# Editing a nanobody against a DUF1636 protein

The target is a DUF1636 domain-containing protein from Alphaproteobacteria.

Target sequence: MSESCRPRLIICTTCRAGHALEEGAATPGARLHAALERVIEDAGAPVELQATACLANCDRGCSGAIAMRGKWTYLLGLLSPEHAADLLAYSAAYAASASGTVLPSRRPASLQRMVMGRVPPLEPAR

Starting nanobody, numbered sequentially along the chain: QVQLVESGGGSVQAGGSLRLSCAASGTTLRAYAIGWFRQAPGKEREGVAALSPAFGRTYYADSVKGRFTVSLDNAKNTVYLQMNSLKPEDTALYYCAARLAAFDLDLLEEEYNYWGQGTQVTVSA

The two are predicted to dock like this:
Amino acid sequence: MSESCRPRLIICTTCRAGHALEEGAATPGARLHAALERVIEDAGAPVELQATACLANCDRGCSGAIAMRGKWTYLLGLLSPEHAADLLAYSAAYAASASGTVLPSRRPASLQRMVMGRVPPLEPAR
Amino acid sequence: QVQLVESGGGSVQAGGSLRLSCAASGTTLRAYAIGWFRQAPGKEREGVAALSPAFGRTYYADSVKGRFTVSLDNAKNTVYLQMNSLKPEDTALYYCAARLAAFDLDLLEEEYNYWGQGTQVTVSA
């Protein structure tokens, strides 16, 4: 499978999501990224994982995005490290959708309200 | 390195109940779809039930619908198959199997990548 045929799951690792952290403690976003890295590796899942700087400030949740060539890019919020397995499941539904749209009823229940916005594809599907 | 271990099999009289367990190591089962399959002596292995915990979806073969229930205990990383109103024709070697999570569940064994070794269920008339 080529890299262009895989969804890219982007996680902000620098945002504290409104939490006060002990010195040296990993941010909630970094913890989410680490949890995702583990479940993707364990499952051999066809998902590219990318860390990024803060995408938006969230008082109570981590932020991220999901993108794939030819599909809408979705901005995600209200995430936490406990969502790693559900985010992986969601990424499969995203990849299976031609436009990348996954209606709330077809998302994991924990992620039904995570979509903060979307951006149309920059290049048309081939 | 995903390992699945079934347990809870045994002998029971018709009309009885058993609960099978499928414990996993090396991964979190919530990231998967989990299926139960069975093989009776001299028959092809057939799908029984499936669960996709992340999507909250279950699927049952017609032969067991209403009698069997599949569930997941996240804390124990274990899937259960509760089998009620057992019949002699339920006698088989039962396997649990796992694949990546999917919204649309199926019982096509070629879609499942990880398999346990099986646990025997025997139902006496």
């Amino acid at each position: 499978m080529s890299e262009s045929c895989r969804p890219r799951l982007i996680i902000c690792t620098t945002c504290r999501a409104g939490h006060a952290l002990e010195e040296g403690a990993a941010t909630p976003g970094a913890r989410l990224h680490a949890a995702l890295e583990r479940v993707i590796e364990d499952a051999g899942a066809p998902v590219e994982l990318q860390a990024t700087a803060c995408l938006a400030n969230c008082d109570r949740g981590c932020s991220g995005a999901i993108a794939m060539r030819g599909k809408w890019t979705y901005l995600l919020g209200l995430l936490s490290p406990e969502h790693a397995a559900d985010l992986l499941a969601y990424s499969a539904a995203y990849a299976a959708s031609a436009s990348g749209t996954v209606l709330p009823s077809r998302r994991p229940a924990s992620l039904q309200r995570m979509v903060m916005g979307r951006v149309p594809p920059l290049e048309p599907a081939r | 390195q995903v390992q699945l271990v079934e347990s809870g099999g045994g002998s029971v009289q018709a009309g009885g109940s058993l609960r099978l367990s499928c414990a996993a190591s090396g991964t979190t089962l919530r990231a998967y779809a989990i299926g139960w399959f069975r093989q009776a002596p001299g028959k092809e292995r057939e799908g029984v039930a499936a669960l996709s915990p992340a999507f909250g979806r279950t699927y049952y073969a017609d032969s067991v619908k209403g009698r069997f229930t599949v569930s997941l205990d996240n804390a124990k990383n274990t899937v259960y198959l509760q089998m009620n109103s057992l019949k002699p024709e339920d006698t088989a070697l039962y396997y649990c199997a796992a694949r990546l999570a999917a919204f649309d569940l199926d019982l096509l064994e070629e879609e499942y990548n990880y398999w346990g070794q099986g646990t025997q269920v025997t139902v006496s008339a």

All structures and effects described here are a structural model's predictions, unverified by experiment.

## R to F at position 30 and A to G at position 102

In the binder's CDR1, R30 rests against target A85 and D86 and forms a salt bridge with D86. A102, in CDR3, has no consistent partner. The candidate with both edits is predicted to bind far worse than the starting design and cannot be placed reliably. Losing the salt bridge is a plausible cause, though glycine may also loosen CDR3.

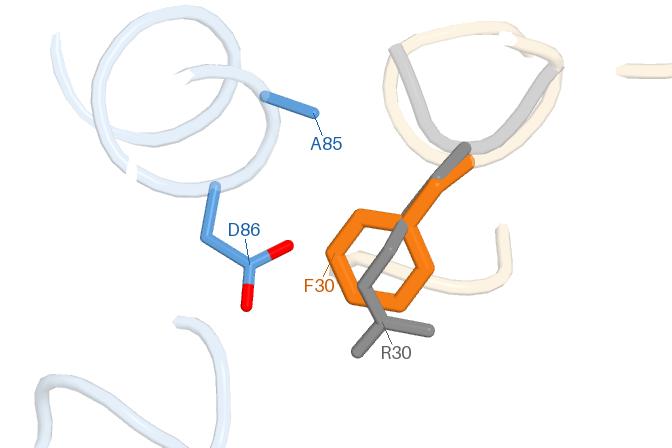
R to F at position 30, overlaid on the earlier pose by target A85 and D86, with the old side chain gray, the new one orange and target residues blue. Throughout, dashed lines are the polar contacts of just the one model drawn; only those that persist from model to model count as bonds in the text.

## G to S at position 26

Binder G26, in CDR1, only grazes target D42. With serine here, predicted affinity is higher, and this candidate becomes the current lead. S26 stays just as peripheral, so the contacts do not explain the gain.

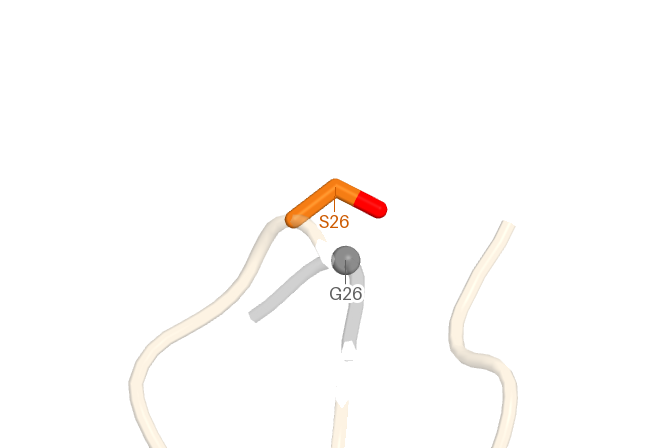
G to S at position 26, with no target residue near enough to draw.

## A to Y at position 54

The binder's A54, in CDR2, lies against target D86. Tyrosine is expected to hurt badly, and no dependable complex emerges. The ring probably needs more room than this site offers.

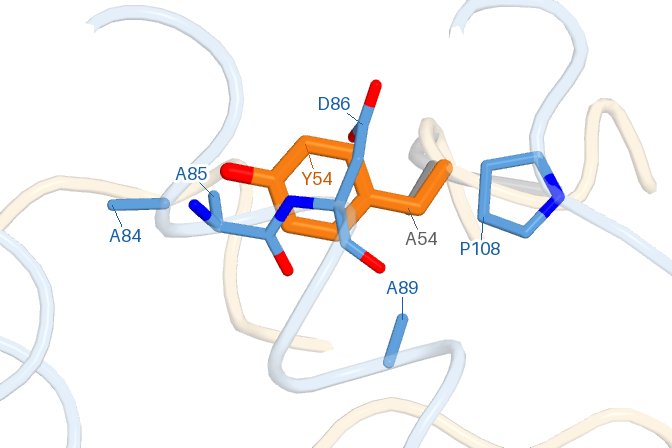
A to Y at position 54, overlaid on the earlier pose near target A85, D86, A89 and P108.

## F to W at position 55

Binder F55, also in CDR2, nestles among target A89, A93, R106, R107 and P108. With tryptophan, the modelled interaction gets much weaker and the binding pose becomes uncertain. A site between a helix and a loop that suits one ring may be too tight for two.

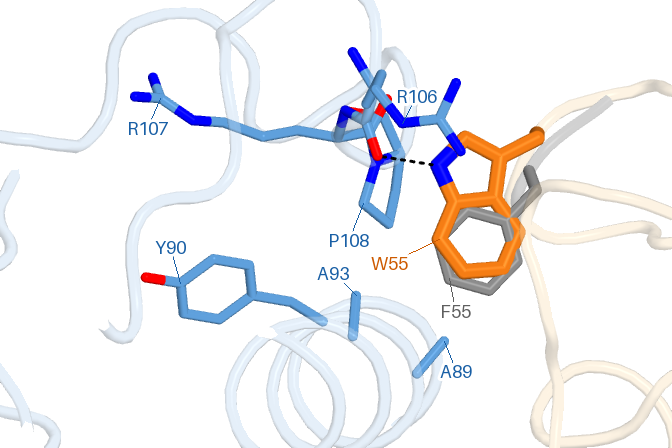
F to W at position 55, among target A89, A93, R106, R107 and P108.

## S to V at position 26 and T to L at position 27

In the binder's CDR1, S26 skims target D42 while T27 sits against it. Together these edits are expected to help, and both pass into the current lead.

V26 remains marginal, but L27 touches target R38, V39 and D42, and a backbone hydrogen bond links it to D42. Elsewhere, binder R30 and A31 lose their packing on target A85, as does binder A54 on target D86. Broader nonpolar coverage of the helix may outweigh these losses, although neither edit is tested alone.

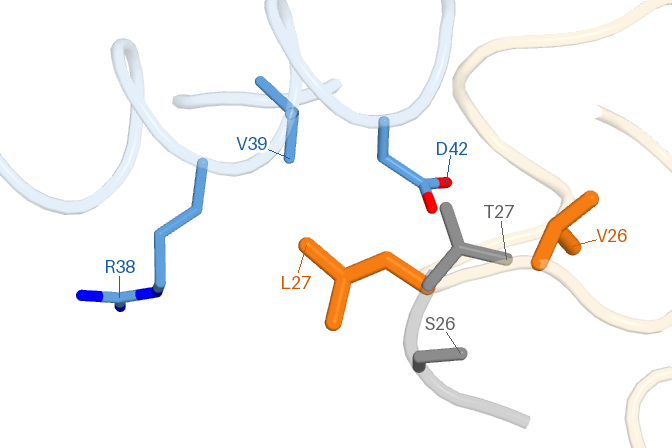
S to V at position 26 and T to L at position 27, beside target R38, V39 and D42.

## A to L at position 54

Binder A54 now only brushes target D86, A89, P108 and A109. The leucine candidate is predicted to bind far worse than the current lead, with no trustworthy pose. Light contact apparently need not mean spare room.

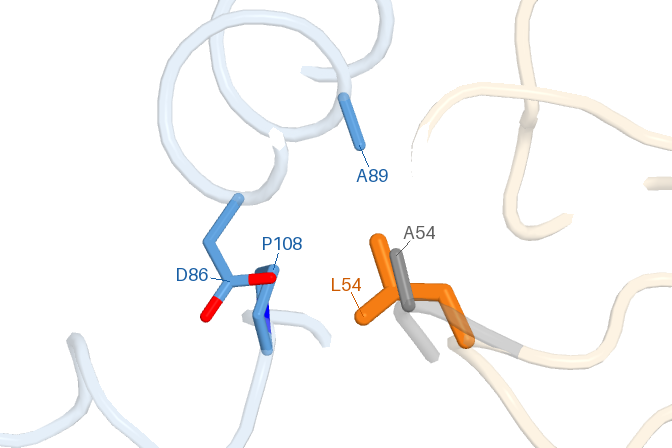
A to L at position 54, near target D86, A89 and P108.

## A to I at position 54

The same lightly touching alanine becomes isoleucine, which branches close to the backbone. Predicted affinity is much lower. I54 does meet target A85, A89 and P108, and binder Y114 gains a hydrogen bond to the backbone of target A43, but binder F55 loses target R106. Added bulk may disturb the seating of CDR2, which would fit all three replacements at position 54.

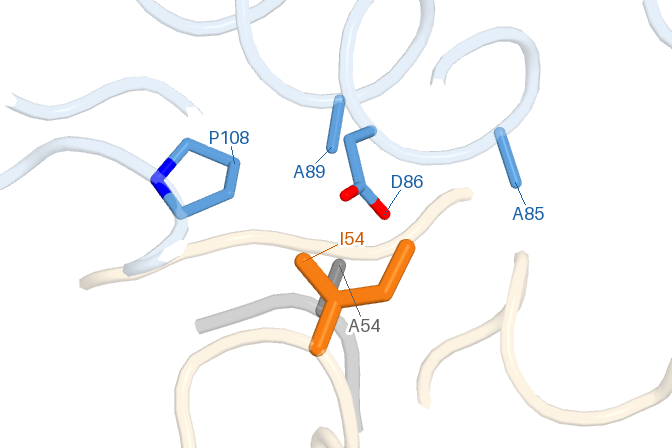
A to I at position 54, near target A85, D86, A89 and P108.

## Y to D at position 32 and D to S at position 104

The binder's Y32, in CDR1, covers target A43, and its D104, in CDR3, forms a salt bridge with target R106. The double edit makes the modelled interaction much weaker and leaves the complex poorly defined. It puts a negative charge by a nonpolar residue and near acidic target D42, while also removing a charge pair. Either could be responsible.

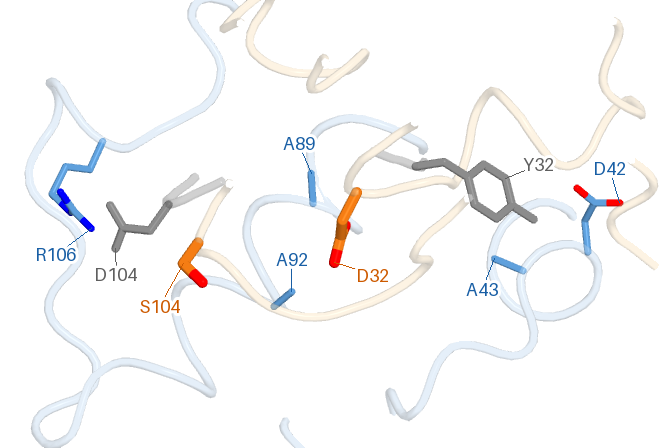
Y to D at position 32 and D to S at position 104, overlaid on the earlier pose near target D42, A43 and R106.

## Y to M at position 32

This time binder Y32, the ring over target A43, becomes methionine. The candidate is predicted to bind better and takes over as the current lead.

M32 keeps the A43 contact while CDR1 rearranges. Binder V26 settles on target D42, L27 on A43 and T28 on V39, and L27 gives up R38, V39 and the hydrogen bond to D42. A slimmer, flexible, nonpolar side chain may let the loop fit the helix more comfortably.

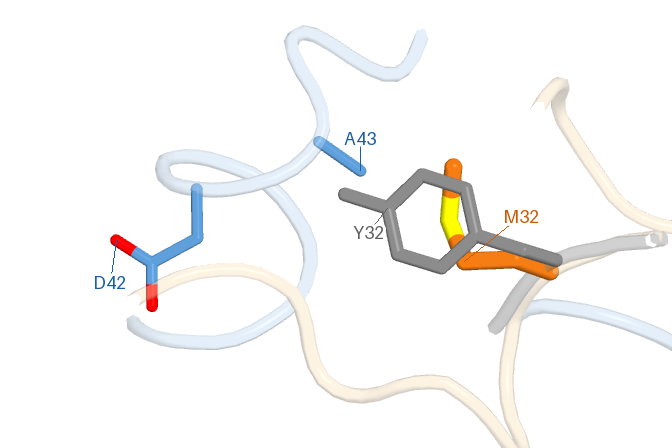
Y to M at position 32, beside target D42 and A43.

## Y to F at position 114

The binder's Y114, in CDR3, hydrogen-bonds to the backbone of target A43. With phenylalanine, predicted affinity is essentially unchanged, and the current lead keeps its tyrosine. F114 packs against A43 instead, suggesting that the hydroxyl adds little or that ring contact compensates for it.

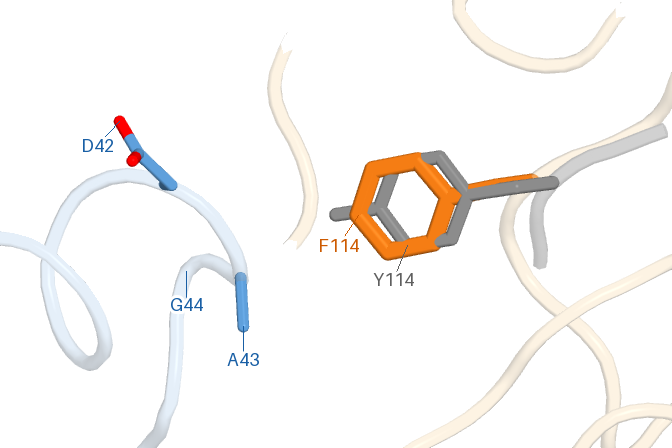
Y to F at position 114, near target D42, A43 and G44.

## A to W at position 31

Binder A31, in CDR1, touches target A85. Tryptophan is expected to hurt severely, and the nanobody finds no reliable position. Two facing alanines allow a close approach that a large ring probably blocks.

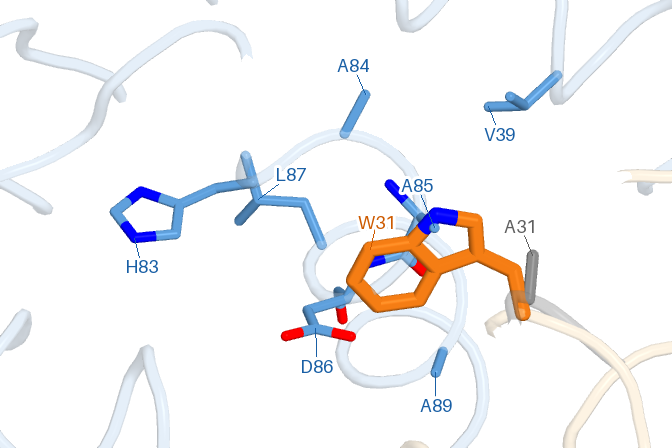
A to W at position 31, overlaid on the earlier pose near target V39, A85, D86 and A89.

## F to Y at position 55

This edit adds a hydroxyl to binder F55, the ring among target A89, A93 and R106 to P108. The modelled interaction gets much weaker.

Y55 hydrogen-bonds to the backbone of target A89 and still touches A89, R107 and P108, but loses A93 and R106. Binder A54 leaves target D86, and CDR1 shifts as well. As with tryptophan, the site seems intolerant of anything larger than phenylalanine, even when a hydrogen bond forms.

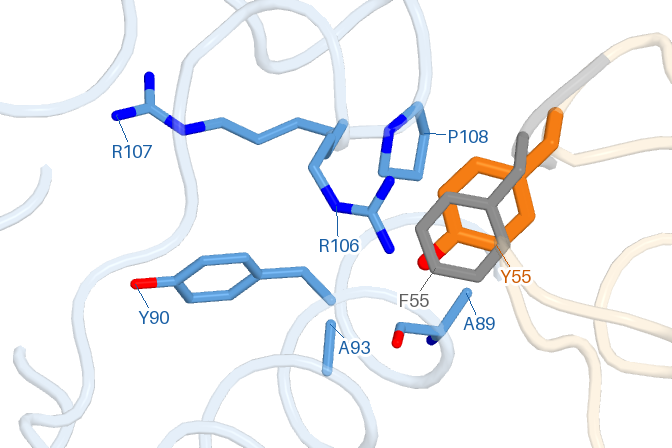
F to Y at position 55, among target A89, A93, R106, R107 and P108.

## T to Y at position 28

The binder's T28, in CDR1, leans on target V39. With tyrosine, the candidate is predicted to bind far worse. Y28 reaches target R38 as well as V39, and both it and binder L27 form backbone hydrogen bonds with target D42. However, L27 loses target A43, and binder A54 loses target D86 and P108. The local gains may come at the cost of the overall fit.

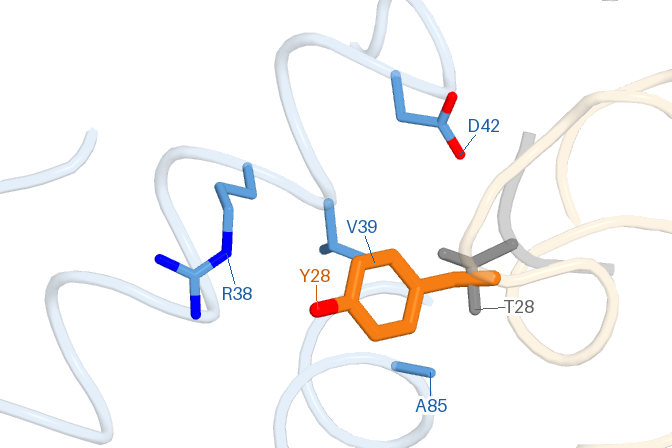
T to Y at position 28, near target R38, V39, D42 and A85.

## T to W at position 28 and L to W at position 100

Binder T28 contacts target V39, while binder L100, in CDR3, lies on the target's loop residues A45 and P46. With two tryptophans, predicted affinity is much lower.

W28 touches target V39, D42 and A43 and hydrogen-bonds to D42, and W100 meets target A43, P46 and L88. Meanwhile, binder L27 and M32 both lose A43, and binder A54 loses target P108. The rings seem to displace existing contacts, though their separate effects are unknown.

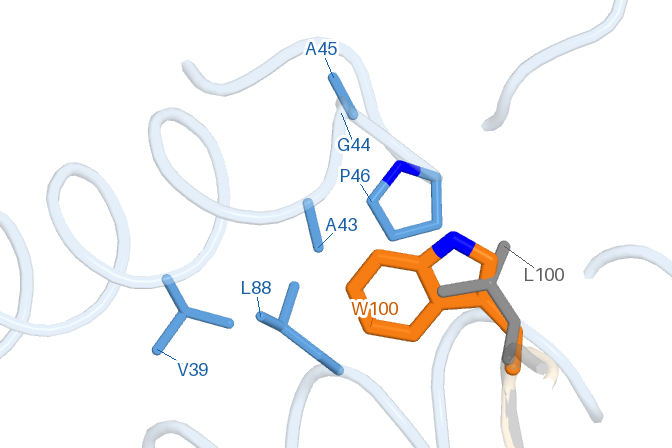
L to W at position 100, near target A43, A45, P46 and L88.

## L to E at position 100

Here binder L100, the partner of target A45 and P46, becomes glutamate. The edit is expected to hurt greatly, and no convincing pose results. This nonpolar patch probably cannot repay the cost of stripping water from a charged group.

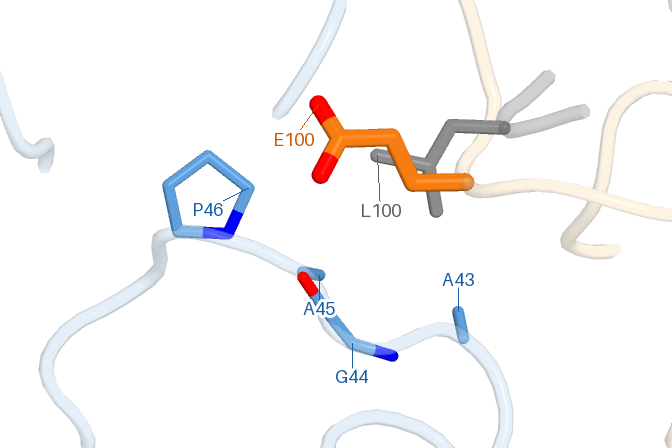
L to E at position 100, beside target A43, G44, A45 and P46.

## R to E at position 30

Binder R30 touches target A85 and pairs with the charge of target D86. With glutamate, the modelled interaction gets much weaker. E30 keeps the A85 contact but brings its negative charge close to D86. Attraction likely turns into repulsion, and the earlier phenylalanine candidate also lacked this salt bridge.

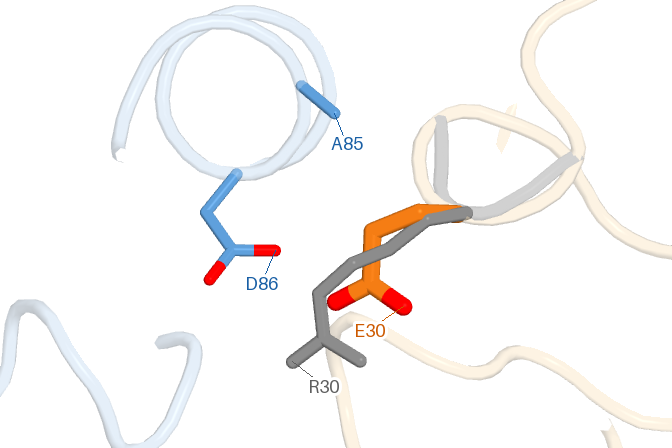
R to E at position 30, beside target A85 and D86.

## What this target wants from a binder

The best design carries G to V at position 26 (by way of serine), T to L at position 27 and Y to M at position 32. It is predicted to bind far better than the starting nanobody, with a confidently modelled interface.

Final sequence: QVQLVESGGGSVQAGGSLRLSCAASVLTLRAMAIGWFRQAPGKEREGVAALSPAFGRTYYADSVKGRFTVSLDNAKNTVYLQMNSLKPEDTALYYCAARLAAFDLDLLEEEYNYWGQGTQVTVSA

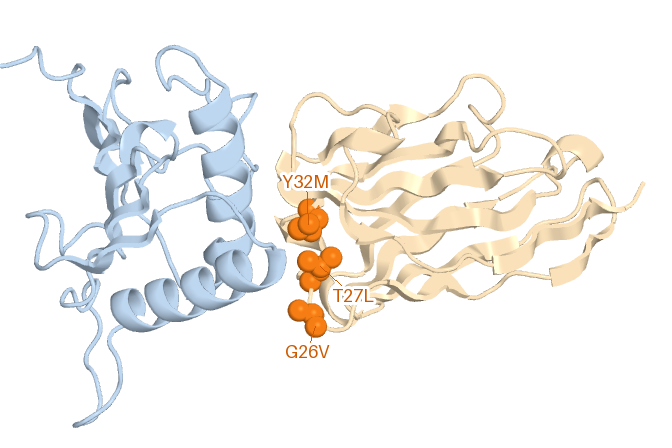
The final complex, with the target pale blue, the binder pale orange and side chains that differ from the start as orange spheres.

The predictions favor medium-sized nonpolar side chains along the target helix bearing V39, D42 and A43: binder V26, L27 and M32, with a compact T28. They also favor phenylalanine at binder position 55, between target A89 and A93 and the R106 to P108 loop, and leucine at position 100, over target A45 and P46. Either tyrosine or phenylalanine serves at position 114.

The preferred design pairs binder R30 with target D86 and binder D104 with target R106, though D104 is never edited alone. Binder A101 on target A89 and binder F103 on target R106 complete the interface, and neither is tested.

The predictions argue against enlarging the binder's alanines at positions 31 and 54, placing bulky rings at 28, or extending the ring at 55. They also disfavor negative charge at 30 and 100, and possibly at 32. Against this target, a new contact seems to be worth little if it unseats the existing ones.